# Reading a minibinder's interface with a SnoaL-like protein

The target is a SnoaL-like domain-containing protein from Pseudomonadota.

Target sequence: MQYQTTLGRDELVDLALNKYFANVDAKNLDAVLDCFHDNAMITVQTAFTTHVGREGIKRMFVDFMESYETIIHRDFTCTIDEKNGRIAASFTAELKDHDGNTILLENTNFWRIRGDKFQEVYIYMSGANPLV

Starting minibinder: SAELRAQLQAAQQQLEDARQELAEMKARGGPEDALVIKYLTYKVDALTFMVDFYESLIANGGDVEAEDAKRIFGQAEAQLNRQFKKDQEIKAAQ

Here is the predicted structure of the unmutated complex.
């Protein structure tokens, strides 16, 4: 099923990198959740883990934001399918836990956008999944 | 472009092969094959996204994005394959 987006290329980039990732890094839970449809889904493909609906996604982000002192997403490479509301990106996730250990993940995200929000997110990680 | 079309054709072949392998495994597999079935299910999902993306890039004249798409999609495939291999090794050690 092809989704239709109301967003142009620059707005799609802004949605994924600024409205989403910058707010994840800032631990702004409400702003992060505003990026998702009520019936959205996040699947961590490399961990075979799915978070269903905004409620499941909220539970996941509460846990993630509490589990790490520092969350940084950086060094993005993006490609955009503006016509069908698709974004693909690779990036580095740098996490510091509360014991001071640093974890580096080289991640890939696929996003499908309906209207101006995420409908589906597929995540591929180079290591153990922190989105439990 | 010829490179995008080659990438699409390769992804389409991989998708067809993965779909057939998944169907065969579901028809004949037992509980011991749950890991492979799960991996193939997620591989089909990834390849479906990639095929749809390549088709859109070709339709919209997106040659400038071919190298970025190849790199991003290749990393996703590598990460999925690496985790599947690791999970197989863990299962074998149990």
């Amino acid at each position: 099923m092809q989704y239709q987006t109301t967003l142009g290329r620059d707005e799609l980039v802004d949605l994924a990198l600024n409205k989403y990732f910058a707010n994840v890094d800032a631990k702004n839970l409400d702003a992060v959740l505003d990026c998702f449809h009520d019936n959205a889904m996040i699947t961590v493909q490399t961990a075979f883990t799915t978070h269903v609906g905004r409620e499941g996604i909220k539970r996941m982000f509460v846990d993630f934001m509490e589990s790490y002192e520092t969350i940084i997403h950086r060094d993005f490479t993006c490609t955009i399918d503006e016509k069908n509301g698709r974004i693909a990106a690779s990036f580095t996730a740098e996490l510091k836990d509360h014991d001071g250990n640093t974890i580096l993940l080289e991640n890939t995200n696929f996003w499908r956008i309906r209207g101006d929000k995420f409908q589906e997110v597929y995540i591929y990680m180079s290591g153990a999944n922190p989105l439990v | 472009s010829a490179e995008l079309r080659a990438q699409l054709q390769a992804a389409q072949q991989q998708l067809e092969d993965a779909r057939q392998e998944l169907a065969e495994m579901k028809a004949r597999g037992g509980p011991e094959d749950a890991l492979v079935i799960k991996y193939l299910t997620y591989k089909v999902d990834a390849l479906t996204f990639m095929v749809d993306f390549y088709e859109s890039l070709i339709a919209n004249g997106g040659d400038v994005e071919a190298e970025d798409a190849k790199r991003i999609f290749g990393q996703a495939e590598a990460q999925l394959n690496r985790q599947f291999k690791k999970d197989q090794e863990i299962k074998a050690a149990q």

Every structure and binding outcome described here is computationally predicted, not measured.

## Helix 3 against the target's strands

The binder's A69, on helix 3, only grazes the target's T79. Should we expect tighter or looser binding after A69Y?

Much looser, the prediction says. The tyrosine finds no lasting partner, and the binder's E65 loses its salt bridge to target R9 and its hydrogen bond to T79. Probably the ring has no room here and disturbs its neighbour one helical turn away. The starting sequence remains the best design so far.

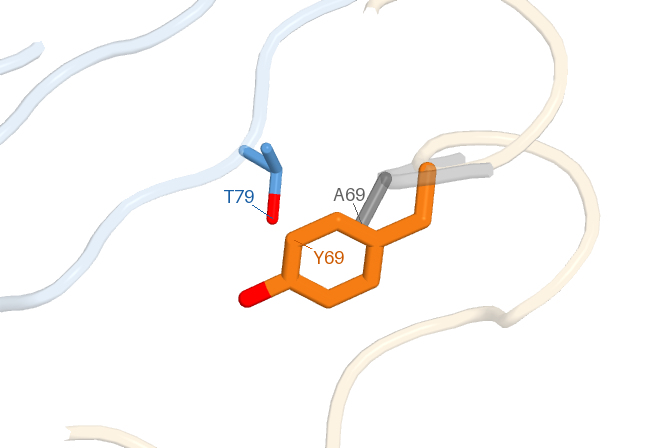
A69Y beside target T79, with the old side chain in gray, the new one in orange and target residues in blue. Only one of the repeated predictions is pictured each time, with dashes for its possible hydrogen bonds; the text follows the consensus of the predictions, so the two can differ.

Another binder alanine, A76, rests against the target's T108, F110 and Y124. Is there any binding benefit from A76I?

None; it is predicted to be a serious liability. Isoleucine touches the same residues, while over on helix 2 the binder's F49 and D52 lose hold of target R86. Alanine may already fill this space, so that a branched side chain shifts the whole binder.

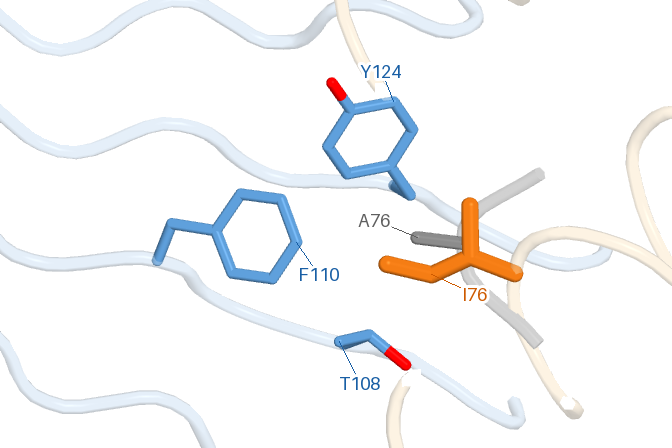
A76I with the target's T108, F110 and Y124.

The binder's Q75 hydrogen-bonds to target T108 and the backbone of N107. Any binding penalty from Q75E?

Yes, a heavy predicted penalty. Glutamate loses these bonds and merely brushes T108. It is shaped much like glutamine, so suspicion falls on its negative charge, which may be poorly tolerated near the target's E106.

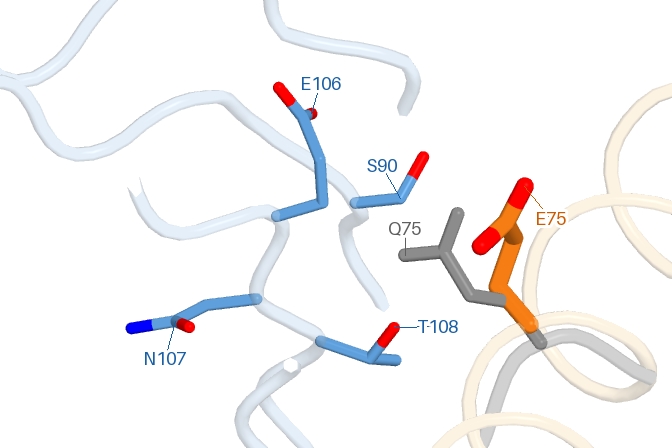
Q75E with target residues S90, E106, N107 and T108.

## The aromatic centre and the loops on either side

On helix 2, the binder's F53 lies against target T79, I80, D81 and R86. F53Y adds only a hydroxyl. Is that neutral as far as binding goes?

No, it is computed to be strongly detrimental. Yet the tyrosine gains hydrogen bonds to the target's T79 side chain and the backbones of T79, I80 and A88. The contacts do not explain the result, though burying a hydroxyl can cost more in lost contact with water than new bonds repay.

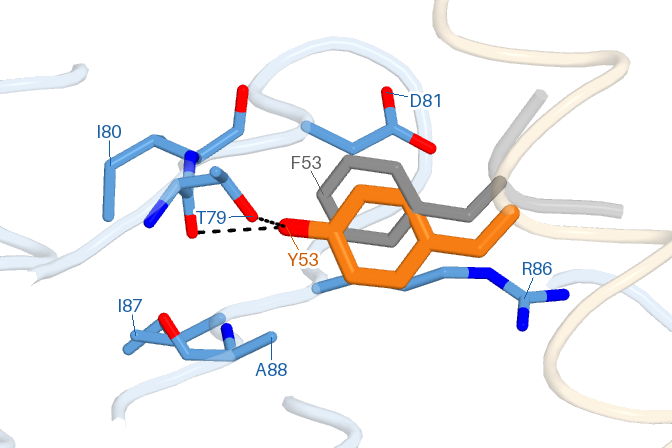
F53Y among target residues T79, I80, D81, R86 and A88.

Late in helix 3, the binder's Q83 touches T46 in a target loop. Would Q83L help or hurt the interaction?

It is predicted to hurt. Leucine keeps T46 and also reaches target F48, so lost contact is not the explanation. Perhaps this position is exposed enough to suit a neutral, polar side chain better.

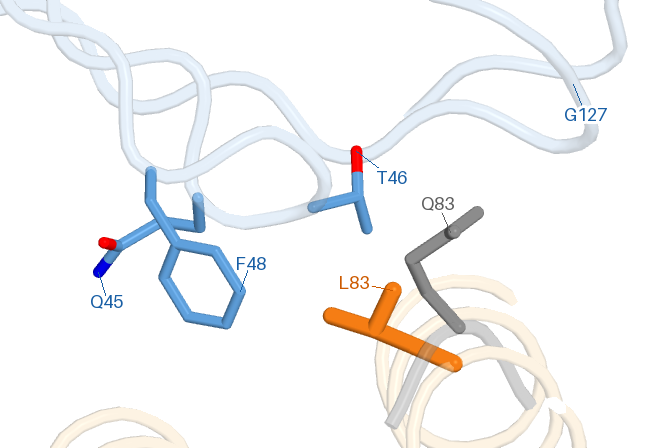
Q83L near the target's Q45, T46, F48 and G127.

The binder's S56 hydrogen-bonds to target D81 and N84, where a strand runs into a loop. Does S56Q make binding tighter or looser?

Looser, by the prediction. Glutamine leans on D81 but makes neither hydrogen bond. Serine seems to hold its polar group at just the distance these partners need, and a longer side chain overshoots.

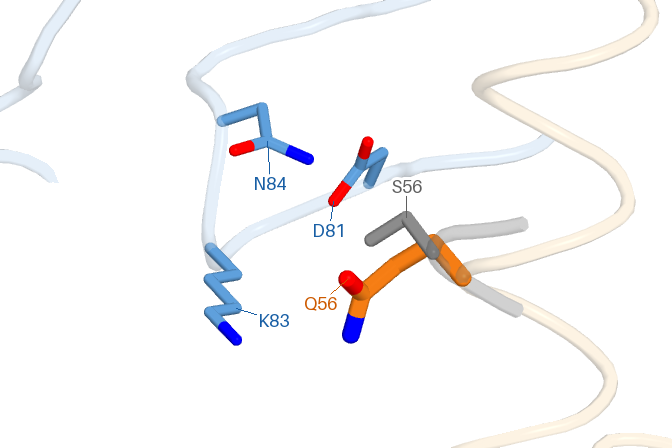
S56Q beside target D81, K83 and N84.

The ring of the binder's F49 sits against target R86, F110 and R112. Does binding gain anything from F49K?

Nothing; the modelled cost is large. Lysine contacts target F110 and Y122 but leaves both arginines, and the binder's D52 loses its salt bridge to R86. An aromatic face can lie against arginine, whereas lysine offers no such face and probably adds repulsion.

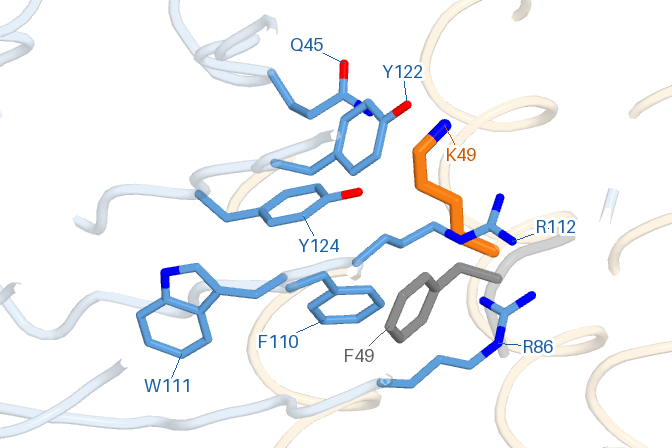
F49K with target residues including R86, F110, R112 and Y122.

The binder's F73 meets the same target F110 from helix 3. Is there a binding penalty for F73Y?

Yes, and a steep one is predicted. Tyrosine keeps no stable contact with the target. The binder's F49 also loses target R112, and its E65 loses a hydrogen bond to T79. A hydroxyl is likely hard to accommodate in this closely fitted, nonpolar spot.

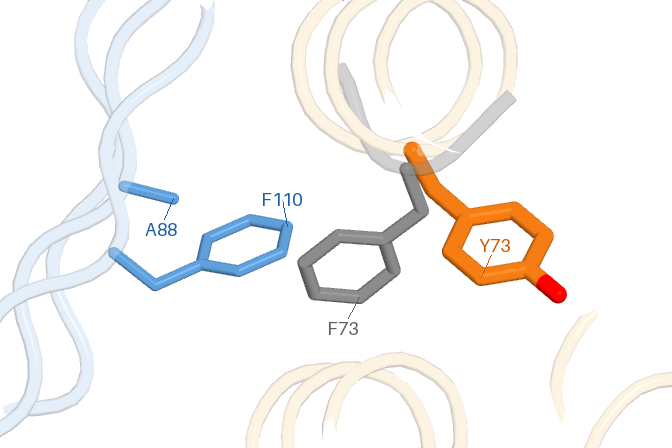
F73Y with the target's A88 and F110.

Return to the binder's Q75 and its hydrogen bonds to target T108 and the N107 backbone. Is Q75T a neutral change for binding?

Yes, about neutral in the prediction, and it is not adopted. Threonine gives up those bonds and only skims T108, just as glutamate does. The comparison suggests that the bonds are worth little, and that charge is what makes Q75E costly.

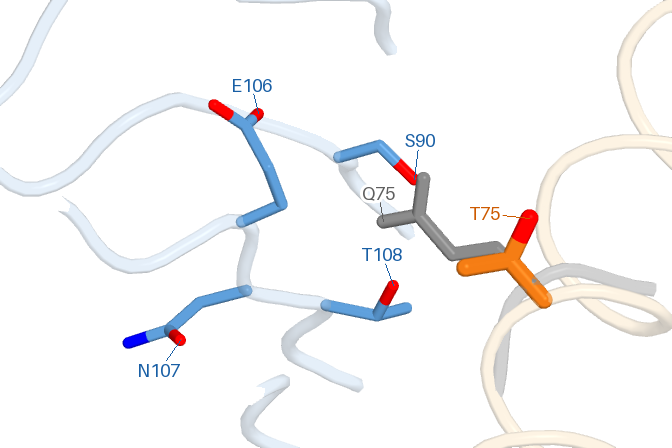
Q75T with target residues S90, E106, N107 and T108.

Now take the binder's Q83 again, against target T46. Would Q83D help the interaction or hurt it?

Hurt it badly, according to the prediction. Aspartate still touches T46 and no other contact changes, so the contacts offer no explanation. One possibility is that a charge drawn toward the interface, with no partner to balance it, is expensive.

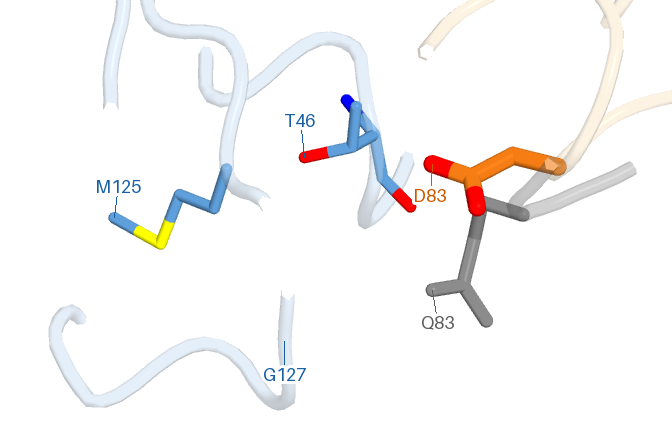
Q83D near the target's T46, M125 and G127.

F49L puts an uncharged, aliphatic side chain where the binder's ring meets target R86, F110 and R112. Tighter or looser?

Looser binding is predicted, though the loss is smaller than with lysine. Leucine likewise contacts target F110 and Y122 and misses the arginines, and the binder's A76 slips off F110. Hydrophobicity alone apparently cannot stand in for the flat ring.

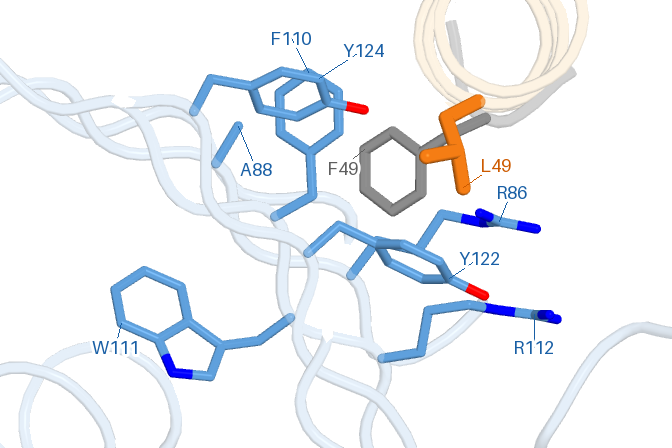
F49L with target residues including R86, F110, R112 and Y122.

F53W enlarges the binder's ring that rests on target T79, I80, D81 and R86. Any benefit to binding?

None; it is a major predicted liability. Tryptophan keeps all those partners and adds target I87 and A88, so the contacts alone would mislead us. The larger ring may be crowded here, touching more of the target while fitting it less comfortably.

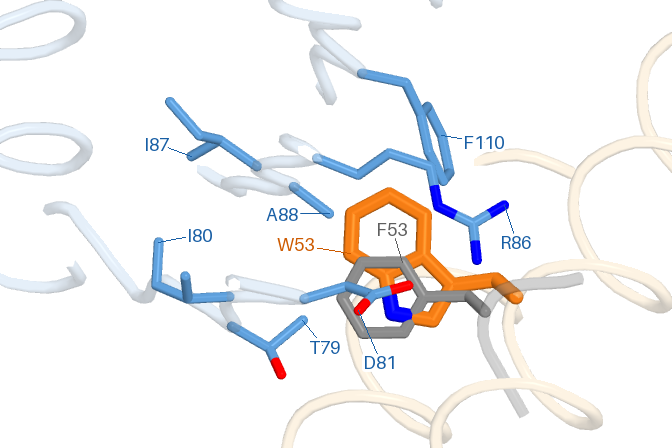
F53W among target residues T79, I80, D81, R86, I87 and A88.

## The surface around the target's Y124 and Q45

The binder's Q79, on helix 3, hydrogen-bonds to the backbone of target E106 and lies against Y124 and M125. Any binding penalty from Q79F?

None; it is a predicted bonus. Phenylalanine gives up the hydrogen bond but spreads across target E106, N107, Y124, M125 and S126. Covering this strand surface with a broad ring seems to be worth more than the polar bond. Q79F is carried forward in the best design so far.

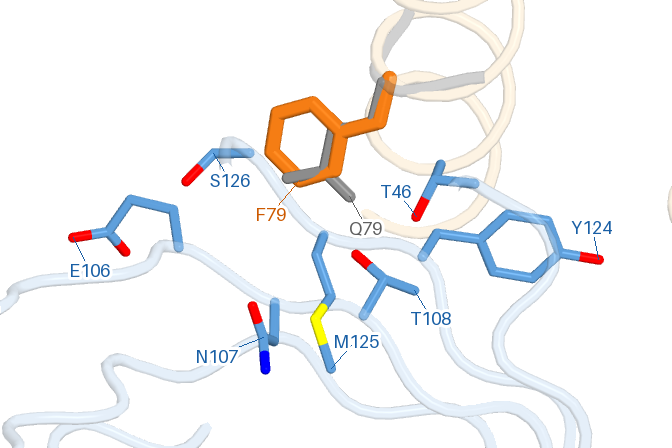
Q79F with target residues including E106, N107, Y124, M125 and S126.

Early in helix 2, the binder's Y42 rests on target Q45 and F48. Added to Q79F, is Y42R neutral for binding?

No, it is computed to be beneficial. Arginine keeps both contacts and adds a hydrogen bond to Q45, and the binder's D45 now bonds to that same target glutamine. Its long stem probably preserves the packing while its tip supplies hydrogen-bond donors. The best design so far becomes Y42R/Q79F.

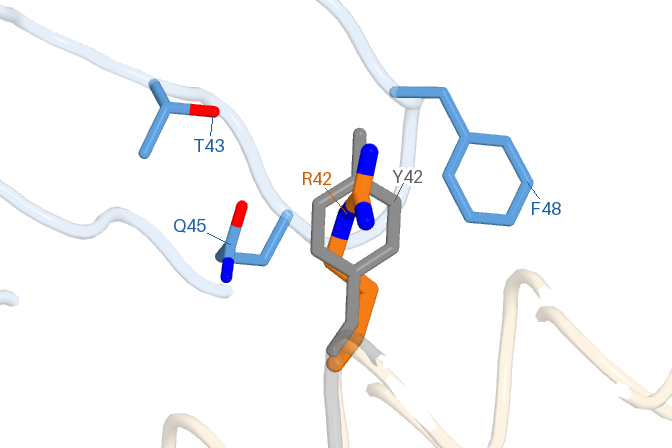
Y42R beside the target's T43, Q45 and F48.

## The contact faces of helices 2 and 3

In Y42R/Q79F, the binder's F49 still lies against target R86, F110 and R112. Would F49I help or hurt?

It is expected to hurt a great deal. Like lysine and leucine, isoleucine contacts target F110 and Y122 and abandons the arginines. The bond from binder D45 to target Q45 goes too. The missing ring is the likely common cause, perhaps aggravated by branching next to the backbone, which suits a helix less well.

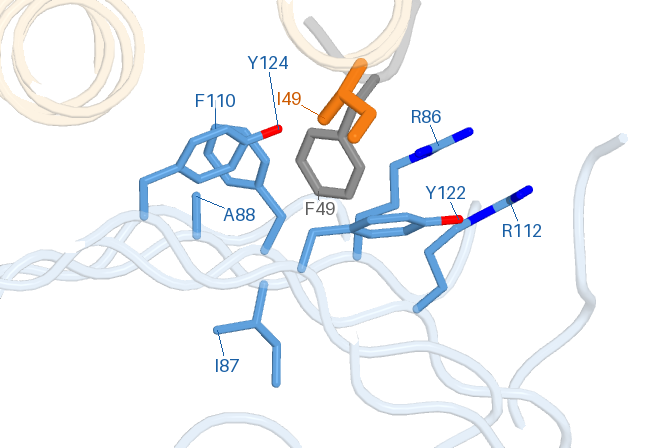
F49I with target residues including R86, F110, R112 and Y122.

In the best design so far, the binder's R82 reaches from helix 3 to hydrogen-bond with the backbone of target S126. Tighter or looser binding after R82P?

Far looser, in the prediction. Proline holds no contact with the target, and farther along the helix the binder's E65 and A69 lose contacts with target T79. Proline lacks the backbone NH that a helix relies on, so the harm probably extends beyond the lost arginine bond.

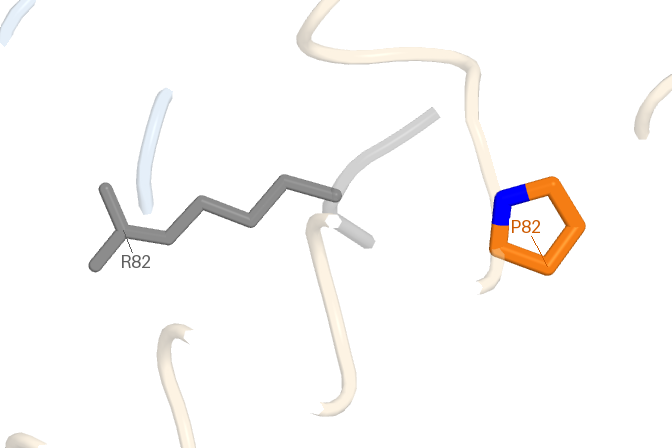
R82P, with the old binder laid onto the new pose and no target residue close enough to draw.

The binder's F79 covers target E106, N107, Y124, M125 and S126. Is any binding benefit to be had from F79G?

No, it is a predicted liability. Glycine only grazes target T46 and M125, and new contacts from the binder's I72, Q75 and Q83 do not compensate. This supports the idea that the ring's coverage matters, although glycine may also loosen the helix.

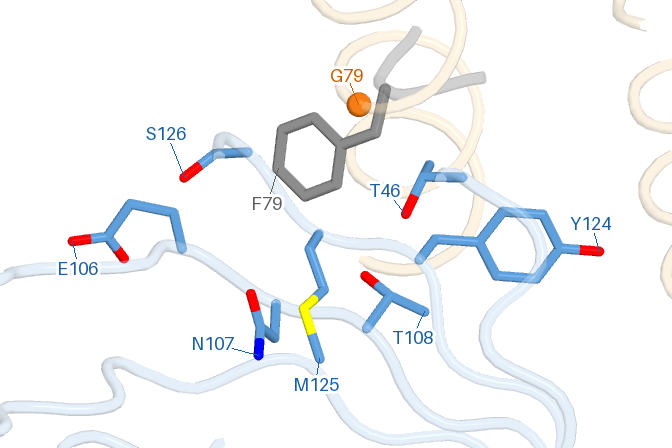
F79G with target residues including T46, E106, Y124 and M125.

The binder's F53 touches target T79, I80, D81 and R86, a patch that carries both kinds of charge. Does F53E bring a binding penalty?

Yes, a severe one is computed. Glutamate does form salt bridges with target R86 and R112, but it leaves T79, I80 and D81. Farther off, the binder's K38 and Y39 lose target F48, and its R42 loses the hydrogen bond to Q45. The binder appears to shift, gaining charge pairs at the expense of its overall fit.

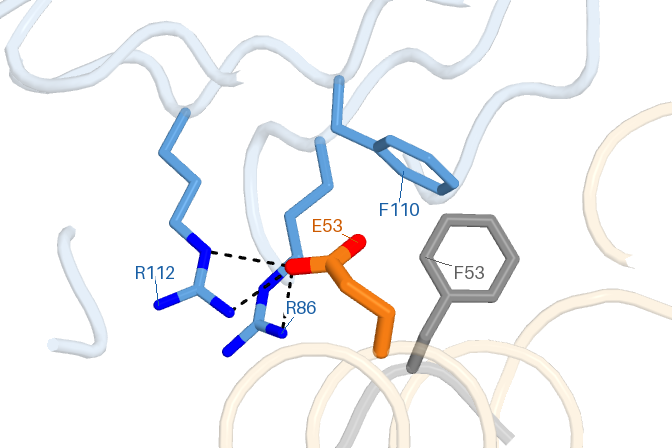
F53E with target R86, F110 and R112, the old binder laid onto the new pose.

The binder's Y39 leans on target F48 in the best design so far. Is Y39G neutral as far as binding goes?

No, it is predicted to be highly detrimental. Glycine makes no lasting contact, and even the distant binder residue E65 loses contacts with target T79 and I80. The lost aromatic packing and a more flexible helix could both contribute, and this trial cannot separate them.

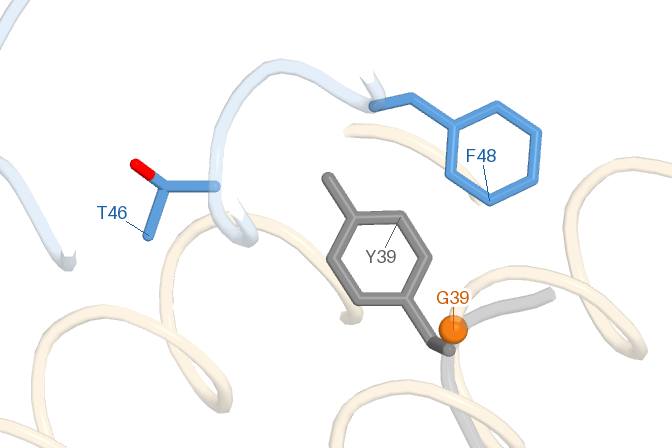
Y39G near the target's T46 and F48.

## The whole interface

The best design overall is Y42R/Q79F. It is predicted to bind far better than the starting design, and its interface is modelled with confidence.

Final sequence: SAELRAQLQAAQQQLEDARQELAEMKARGGPEDALVIKYLTRKVDALTFMVDFYESLIANGGDVEAEDAKRIFGQAEAFLNRQFKKDQEIKAAQ

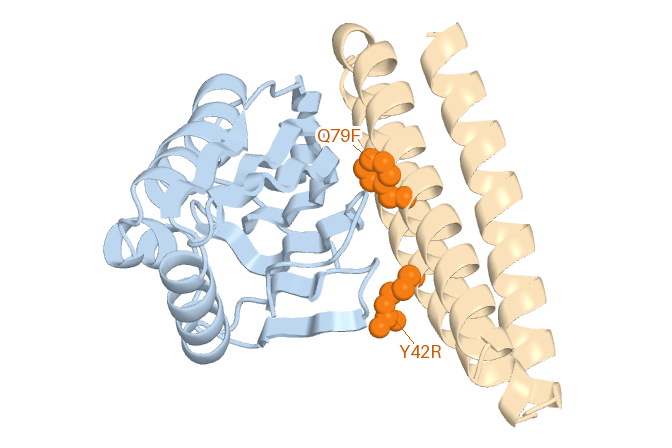
The final complex, with the target in pale blue, the binder in pale orange and the side chains changed by Y42R/Q79F as orange spheres.

So what does this target want from a binder? The predictions favor two helices that lay phenylalanines across its strands: binder F49 against target R86, F110 and R112, binder F53 against T79 through D81, and binder F73 against F110. They also favor phenylalanine at binder position 79, covering the target from E106 and N107 across to Y124 through S126. Close to these rings, binder positions 69 and 76 do better as alanine than with the larger residues tried.

Around that centre, the predictions favor polar side chains of suitable reach: arginine at binder position 42 for target Q45, serine at 56 for target D81 and N84, and glutamine at 83 beside target T46. Binder Y39 is worth keeping against target F48, while position 75 accepts either glutamine or threonine. The salt bridges from binder D52 to target R86 and from binder E65 to target R9 persist in the final design, though no trial mutates them directly.

The predictions disfavor a hydroxyl on the binder's F53 or F73, a larger ring at 53, a nonaromatic residue at 49, and negative charge at 53, 75 or 83. They also disfavor proline or glycine in place of helical residues that touch the target. Extra contacts are no guarantee of better predicted binding: both mutations that are kept preserve the old residue's target partners and build on them, away from the seemingly snug centre.